Mutating a nanobody against ADP-ribosyl-(dinitrogen reductase) hydrolase

Target, the hydrolase from Betaproteobacteria (possibly a single domain of it): MAGKTPPVTESEIVQYFANRTGKDLIDTRAQHLTNPLTRWFIAETDFGRNLKVAYMPTNSGIVIKSAYDPNATELRIYKKVGLP

Starting nanobody, numbered sequentially along the chain: QVQLVESGGGSVQAGGSLRLSCAASGRTDSINYMAWFRQAPGKERENVAVIEWSGGSAYYAESVKGRFTISRDNAKNTVYLQMNSLKPEDTAVYYCAAIILRYPRGDLHINADYWGQGTQVTVSS

Structure prediction before any mutation:
Amino acid sequence: MAGKTPPVTESEIVQYFANRTGKDLIDTRAQHLTNPLTRWFIAETDFGRNLKVAYMPTNSGIVIKSAYDPNATELRIYKKVGLP
Amino acid sequence: QVQLVESGGGSVQAGGSLRLSCAASGRTDSINYMAWFRQAPGKERENVAVIEWSGGSAYYAESVKGRFTISRDNAKNTVYLQMNSLKPEDTAVYYCAAIILRYPRGDLHINADYWGQGTQVTVSS
Repeated sequence: MAGKTPPVTESEIVQYFANRTGKDLIDTRAQHLTNPLTRWFIAETDFGRNLKVAYMPTNSGIVIKSAYDPNATELRIYKKVGLP
Repeated sequence: QVQLVESGGGSVQAGGSLRLSCAASGRTDSINYMAWFRQAPGKERENVAVIEWSGGSAYYAESVKGRFTISRDNAKNTVYLQMNSLKPEDTAVYYCAAIILRYPRGDLHINADYWGQGTQVTVSS
């Protein structure tokens, strides 16, 4: 039986940024080599949903490039390199 | 065009409380969120709290959860930040900002287009 994660909402993205506990990391993979560089971190929504968001900081805000539930490998990596 | 005016800053002893106000005027119907940011000397500006302009749902940075409350008075186009249990590390200039969401070419842009001039909060030990 297969489930599909629900789409990420605007309010969940706001919660994600507000709930940040670790540092953002630069995404150096080819599909995310942008100007400015895309950044990401993992944080929970207010209801415990883990999200990974790829975003580009701008002078007046941010541009959201992607947002999804991280897989177990991504969570493990972030615990090693993103959390204090 | 949106104009934001903060007030309510000042000096307080650790453990004390302050309430900041942000009065919005102009074309406020385009605002999606109002936010408080703060900047301590030598540090980057950081988000403190965000409130939905129309719906009233509120979101907080971890460092202030349980101590700060953001709220909105619909009749006055005014947003408040109630700051309780203040600590010396809360010392900063606090800014109000209006946040607008746009989807040019399909990507979500979250922009803080309008800022107040800031109000100083100083918490002494």

All structures here, and all verdicts on whether a change helps, hurts or preserves binding, come from computation rather than measurement.

1. Y59F with L108V is computed to be strongly unfavorable against the starting design. In the nanobody, Tyr59 of CDR2 rests on the target's helical Val14 and Gln15, while Leu108 of CDR3 lies against target Ile64 and pairs backbones with it. The mutant has no reliable docking position, so either the missing hydroxyl or the shorter side chain could be responsible.

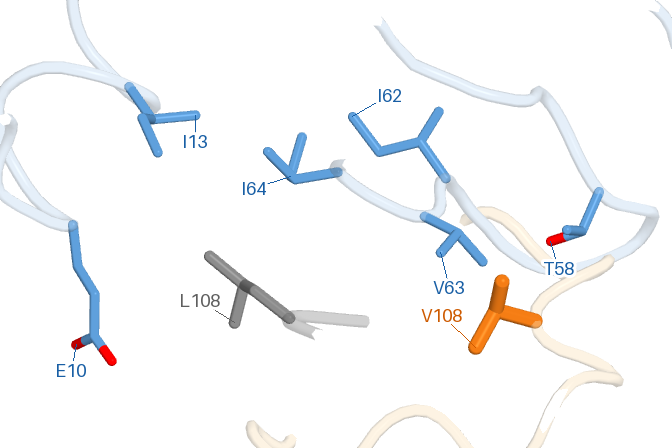
L108V near target Ile13, Ile62 and Ile64, overlaid on the earlier pose, with the old side chain gray, the new one orange and target residues blue. These views use one predicted model apiece and draw its polar contacts as dashes; a bond that most other predictions lack is treated as absent in the text.

2. With Y103F and D113E, both in CDR3, predicted affinity is lower. Tyr103 hydrogen-bonds to target Glu10 and leans against it, whereas phenylalanine, lacking the hydroxyl, only grazes it. Asp113 just brushes target Ser60, and Glu113 has no lasting contact. The lost hydrogen bond is the likelier cause, though it isn't tested alone.

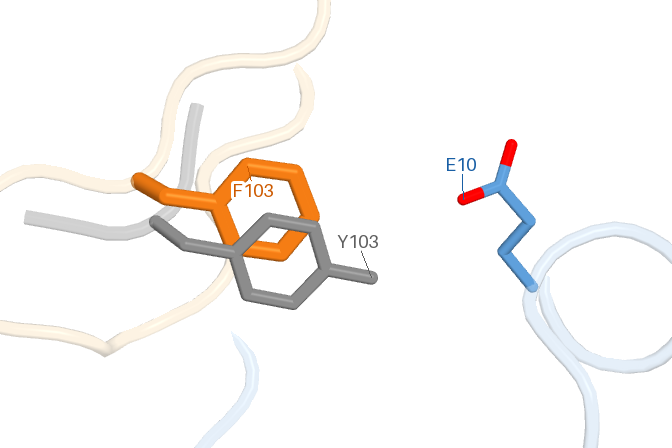
Y103F beside target Glu10.

3. Y59F plus I110D comes out far behind in the prediction. Ile110 in CDR3 pairs backbones with target Ile62 and nestles against Ile62 and Ile64. No dependable pose emerges, but a carboxylate among those greasy strand residues would plausibly be costly. Tyr59 again loses its hydroxyl, which may contribute.

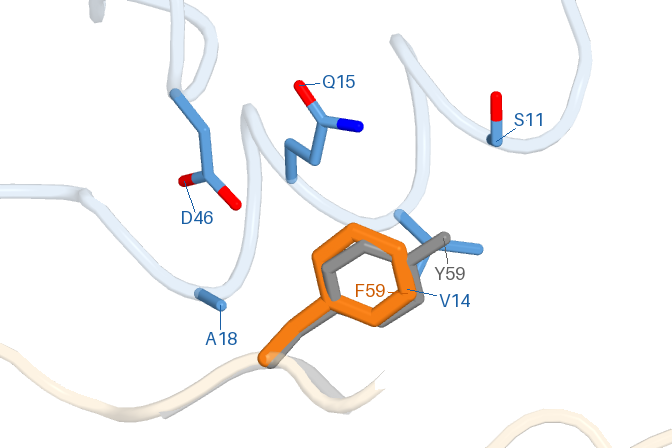
Y59F near target Val14 and Gln15, overlaid on the earlier pose.

4. Combining E52N and L108K gives a much lower predicted affinity, and the complex is too uncertain to read. Glu52 in CDR2 has only a glancing contact with target Ser11, so I suspect position 108 more. Lysine there brings a charge to where leucine covered the hydrophobic target Ile64.

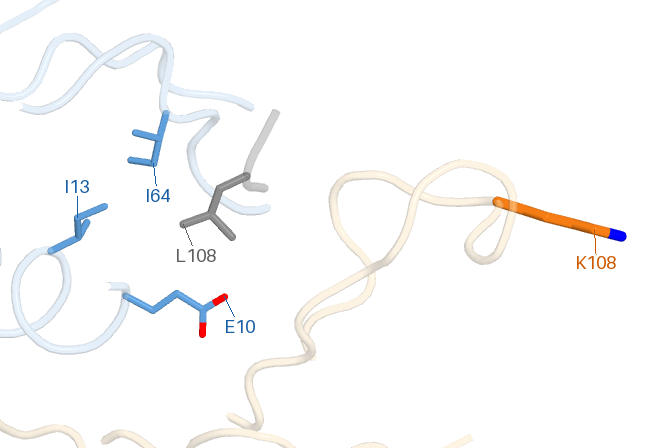
L108K near target Glu10, Ile13 and Ile64, overlaid on the earlier pose.

5. R105G and N111L leave predicted affinity essentially unchanged. Neither arginine nor glycine at CDR3 position 105 holds on to the target. Asn111 skims target Thr58 and Ser60 through Ile62, and leucine skims only Ser60 and Gly61. Such peripheral positions seem tolerant, but with no gain, the starting sequence remains the best design so far.

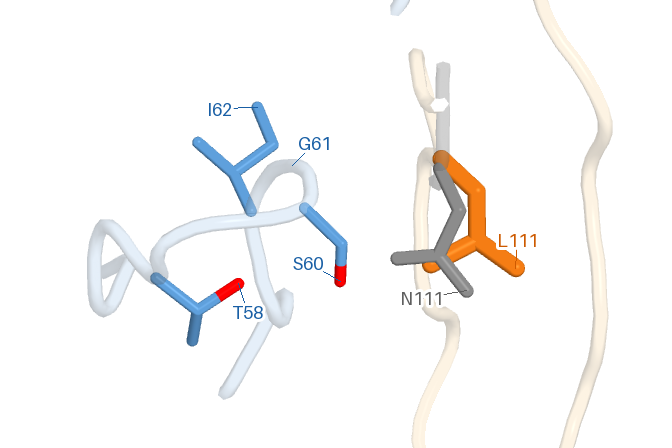
N111L beside target Thr58, Ser60, Gly61 and Ile62.

6. The pair L101N and I110V is computed to be very unfavorable. Leu101 in CDR3 sits against target Glu10, and asparagine offers less nonpolar surface for that job. Valine trims a carbon from the side chain that meets target Ile62 and Ile64. Thinner packing at both sites is a reasonable guess, but there is no trustworthy pose to check.

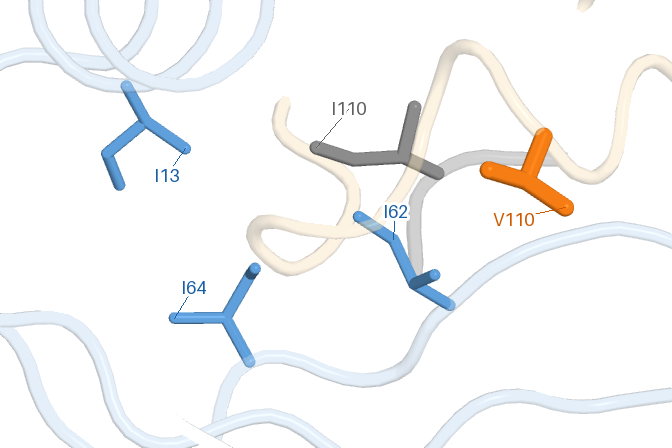
I110V near target Ile13, Ile62 and Ile64, overlaid on the earlier pose.

7. Y103F together with L108V falls well behind in the prediction, without settling into a clear binding mode. It removes the hydroxyl that bonds to target Glu10 and shortens the side chain on target Ile64. Y103F cost less when paired with D113E, which hints that valine at 108 does harm of its own.

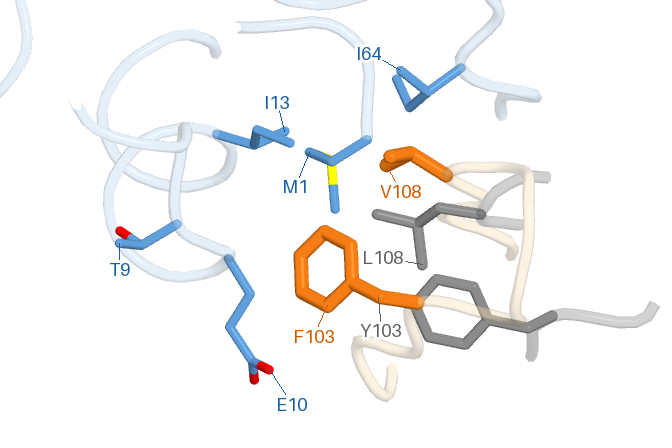
L108V and Y103F with target Glu10, Ile13 and Ile64.

8. For Y59Q with A112Y, predicted affinity drops. Gln59 keeps target Gln15 and reaches Asp46, but gives up Val14. In CDR3, Ala112 had a backbone hydrogen bond to target Ser60, while Tyr112 lacks it and leans on Ile62. The nanobody's Val50 also leaves Val14, and its Ile110 trades Ile62 for Phe17. The binder appears to shift, with the new contacts failing to repay the old.

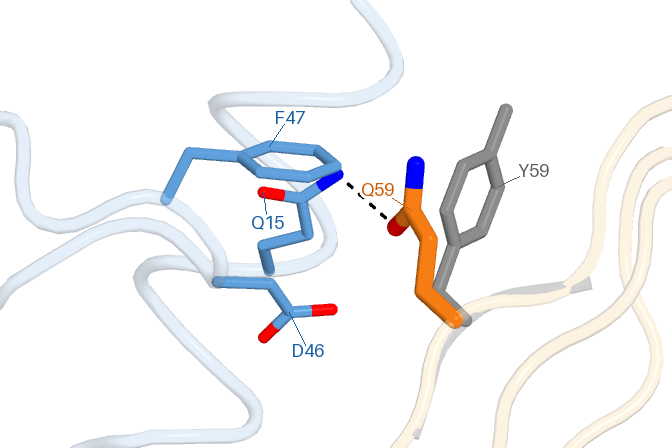
Y59Q near target Gln15, Asp46 and Phe47, with the old binder overlaid on the new pose.

9. V50I and L108D are computed to be unfavorable, and the docking becomes uncertain. Val50 in CDR2 already touches target Val14, so isoleucine might crowd it. Aspartate at 108 would put a negative charge against target Ile64 and near Glu10, which looks like the poorer chemical match.

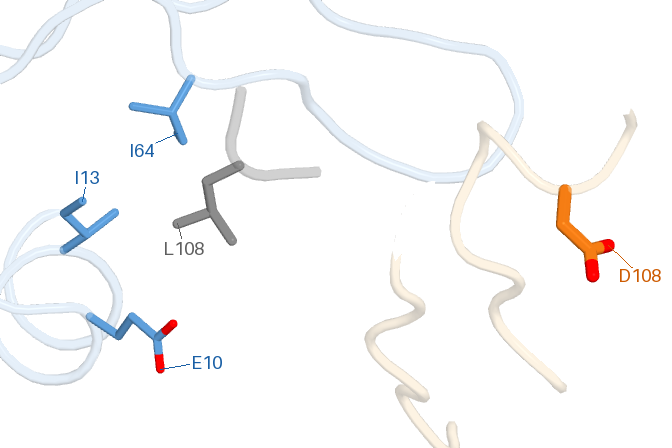
L108D near target Glu10, Ile13 and Ile64, overlaid on the earlier pose.

10. Y103M with L108Y comes out far behind in the prediction, with no credible pose. Methionine cannot replace tyrosine's hydrogen bond to target Glu10, and tyrosine is much bulkier than the leucine on target Ile64. Smaller, charged and aromatic replacements at 108 have now all appeared in losing pairs, suggesting that leucine's shape matters as well as its hydrophobicity.

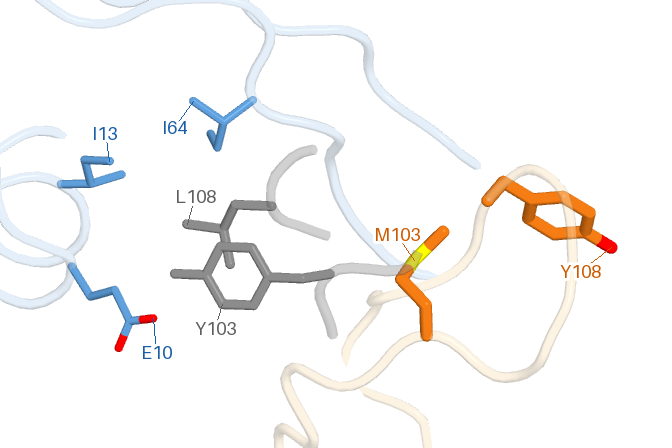
L108Y and Y103M near target Glu10, Ile13 and Ile64, overlaid on the earlier pose.

11. Predicted affinity falls sharply with I110P and A112V. The original residues make backbone hydrogen bonds to target Ile62 and Ser60, respectively. Proline has no amide hydrogen and restricts the backbone, so it probably disrupts pairing along the target strand. With no reliable structure, valine's part is unclear.

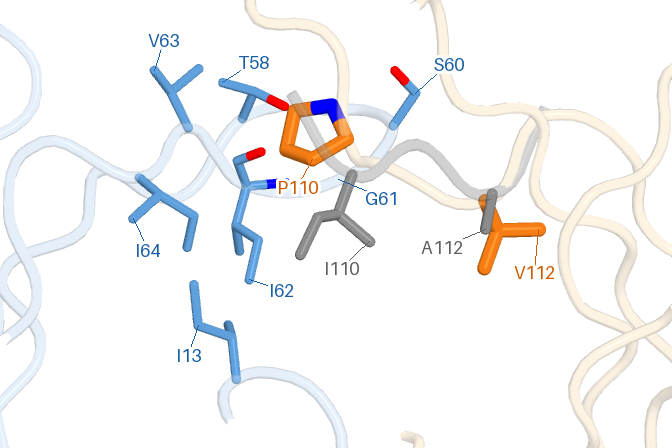
I110P and A112V along target Ser60 to Ile64, overlaid on the earlier pose.

12. Y33T plus D113F is computed to be highly unfavorable, and the nanobody finds no convincing placement. Tyr33 in CDR1 lays its ring against target Val14, and threonine probably cannot reach as far. Asp113 hardly meets target Ser60, although a large ring there could cause separate trouble.

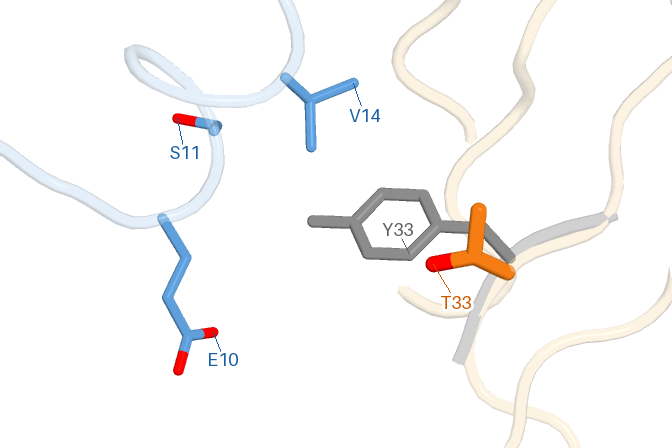
Y33T near target Glu10, Ser11 and Val14, overlaid on the earlier pose.

13. With Y33V and H109I, predicted affinity is again much lower and the pose unresolved. Valine is nonpolar but still lacks tyrosine's reach toward target Val14. His109 in CDR3 rests on target Val63, and isoleucine alters that fit too, so the blame cannot be divided.

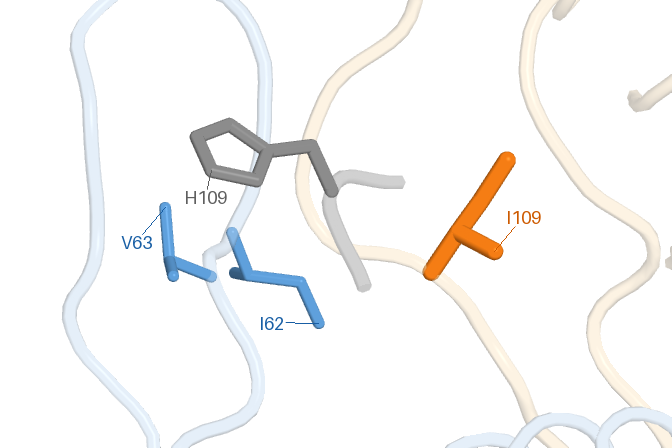
H109I near target Ile62 and Val63, overlaid on the earlier pose.

14. N111R with A112L comes out ahead in the prediction. Leu112 retains the backbone hydrogen bond to target Ser60 and adds packing on Gly61, whose lack of a side chain may leave room for it. Arg111 merely brushes Ser60, and the nanobody's Ile110 loses its packing on target Ile62. Leucine is the more visible explanation, though neither change is isolated. Both carry forward in the best design so far.

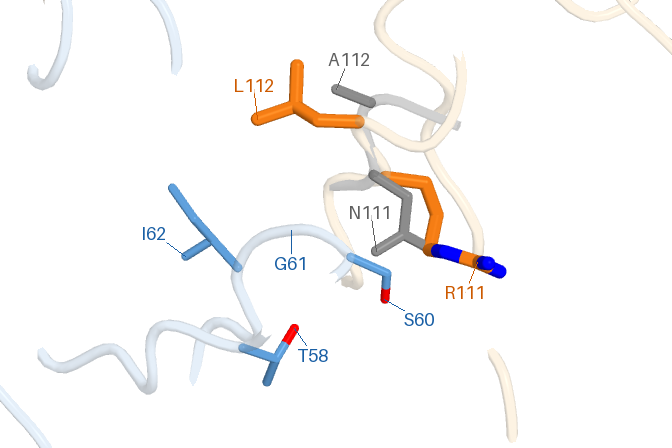
A112L and N111R beside target Thr58, Ser60, Gly61 and Ile62.

15. Adding Y33I and I110W to that design is computed to be strongly unfavorable, leaving no dependable pose. Once more a branched residue replaces the ring on target Val14. Tryptophan may be too large where Ile110 meets target Ile64, but every mutant altering Tyr33 has fared badly, so that change could be enough.

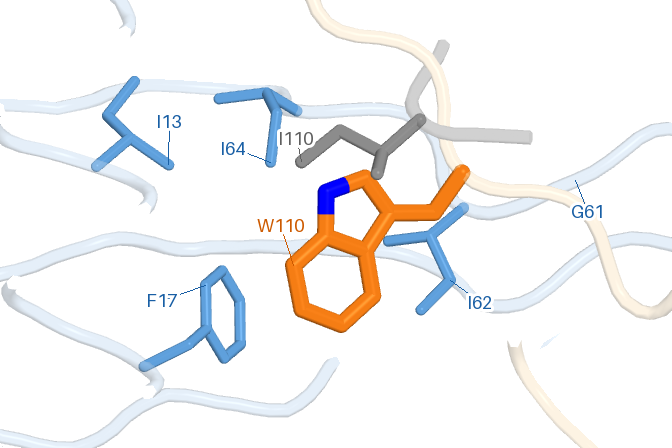
I110W among target Ile13, Phe17, Ile62 and Ile64.

16. A58S and I110F raise predicted affinity over mutant 14. Phe110 keeps the backbone bond to target Ile62 and the contact with Ile64, and also reaches Ile13 and Val14. Its ring seems to fill the hydrophobic space between strand and helix. Ser58 in CDR2, like alanine, only grazes target Asp46, but the nanobody's framework Lys65 gains a salt bridge to that aspartate. The credit may be shared, and both changes join the best design so far.

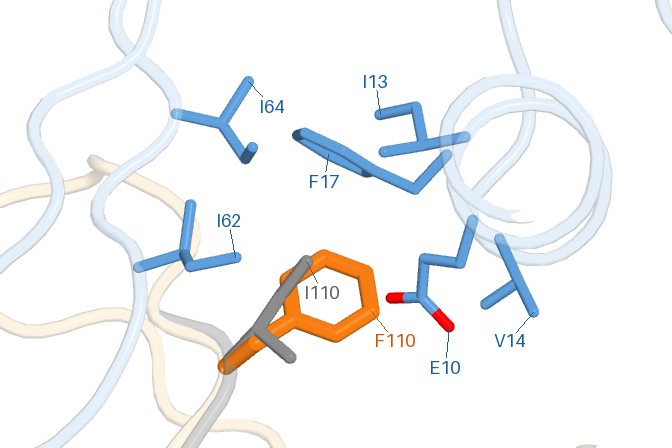
I110F among target Ile13, Val14, Ile62 and Ile64.

17. L101V with F110Q lands far behind mutant 16 in the prediction and cannot be placed with confidence. Glutamine puts a polar amide where the ring met target Ile13, Val14 and Ile64, likely forfeiting that packing. Valine also shortens the side chain resting on target Glu10. Neither change is kept.

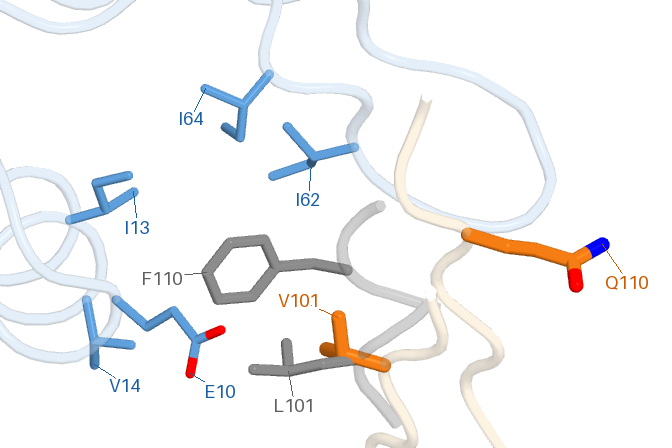
F110Q and L101V near target Glu10, Ile13, Val14 and Ile64, overlaid on the earlier pose.

The best design overall is mutant 16, carrying A58S, I110F, N111R and A112L. It comes out far ahead of the start in the prediction, with moderate confidence in its modelled interface.

Final sequence: QVQLVESGGGSVQAGGSLRLSCAASGRTDSINYMAWFRQAPGKERENVAVIEWSGGSSYYAESVKGRFTISRDNAKNTVYLQMNSLKPEDTAVYYCAAIILRYPRGDLHFRLDYWGQGTQVTVSS

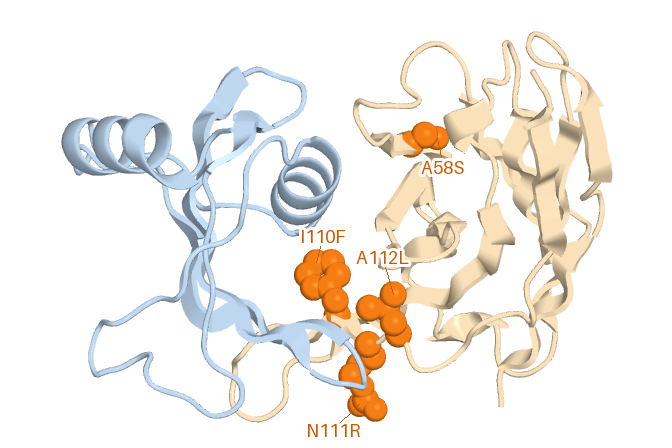
The whole final complex, with the target pale blue, the nanobody pale orange and side chains that differ from the start as orange spheres.

So what does this target want? The predictions favor a CDR3 running along its strand, with nanobody residues 108, 110 and 112 making backbone hydrogen bonds to target Ile64, Ile62 and Ser60. The preferred side chains are hydrophobic and of the right size: leucine at 108, phenylalanine at 110 to span strand and helix, and leucine at 112. His109 covers target Val63.

On the helix, they favor keeping the nanobody's Tyr33, Val50 and Tyr59 around target Val14, with Leu101 against Glu10 and the Tyr103 hydroxyl bonded to it. Polar contacts complete the site: nanobody Asp107 forms a salt bridge with target Lys65, while the nanobody's own Lys65 engages target Asn19 and Asp46. Positions 105 and 111 look the most forgiving.

The predictions argue against charged or polar side chains at 108 and 110, shrinking either to valine, proline in the paired segment, and losing the ring at 33 or the hydroxyl at 103. Bulk alone is no answer either, since tyrosine at 108 or 112 and tryptophan at 110 all appear in losing mutants. Because every change came with a partner, these preferences for single positions remain inferences.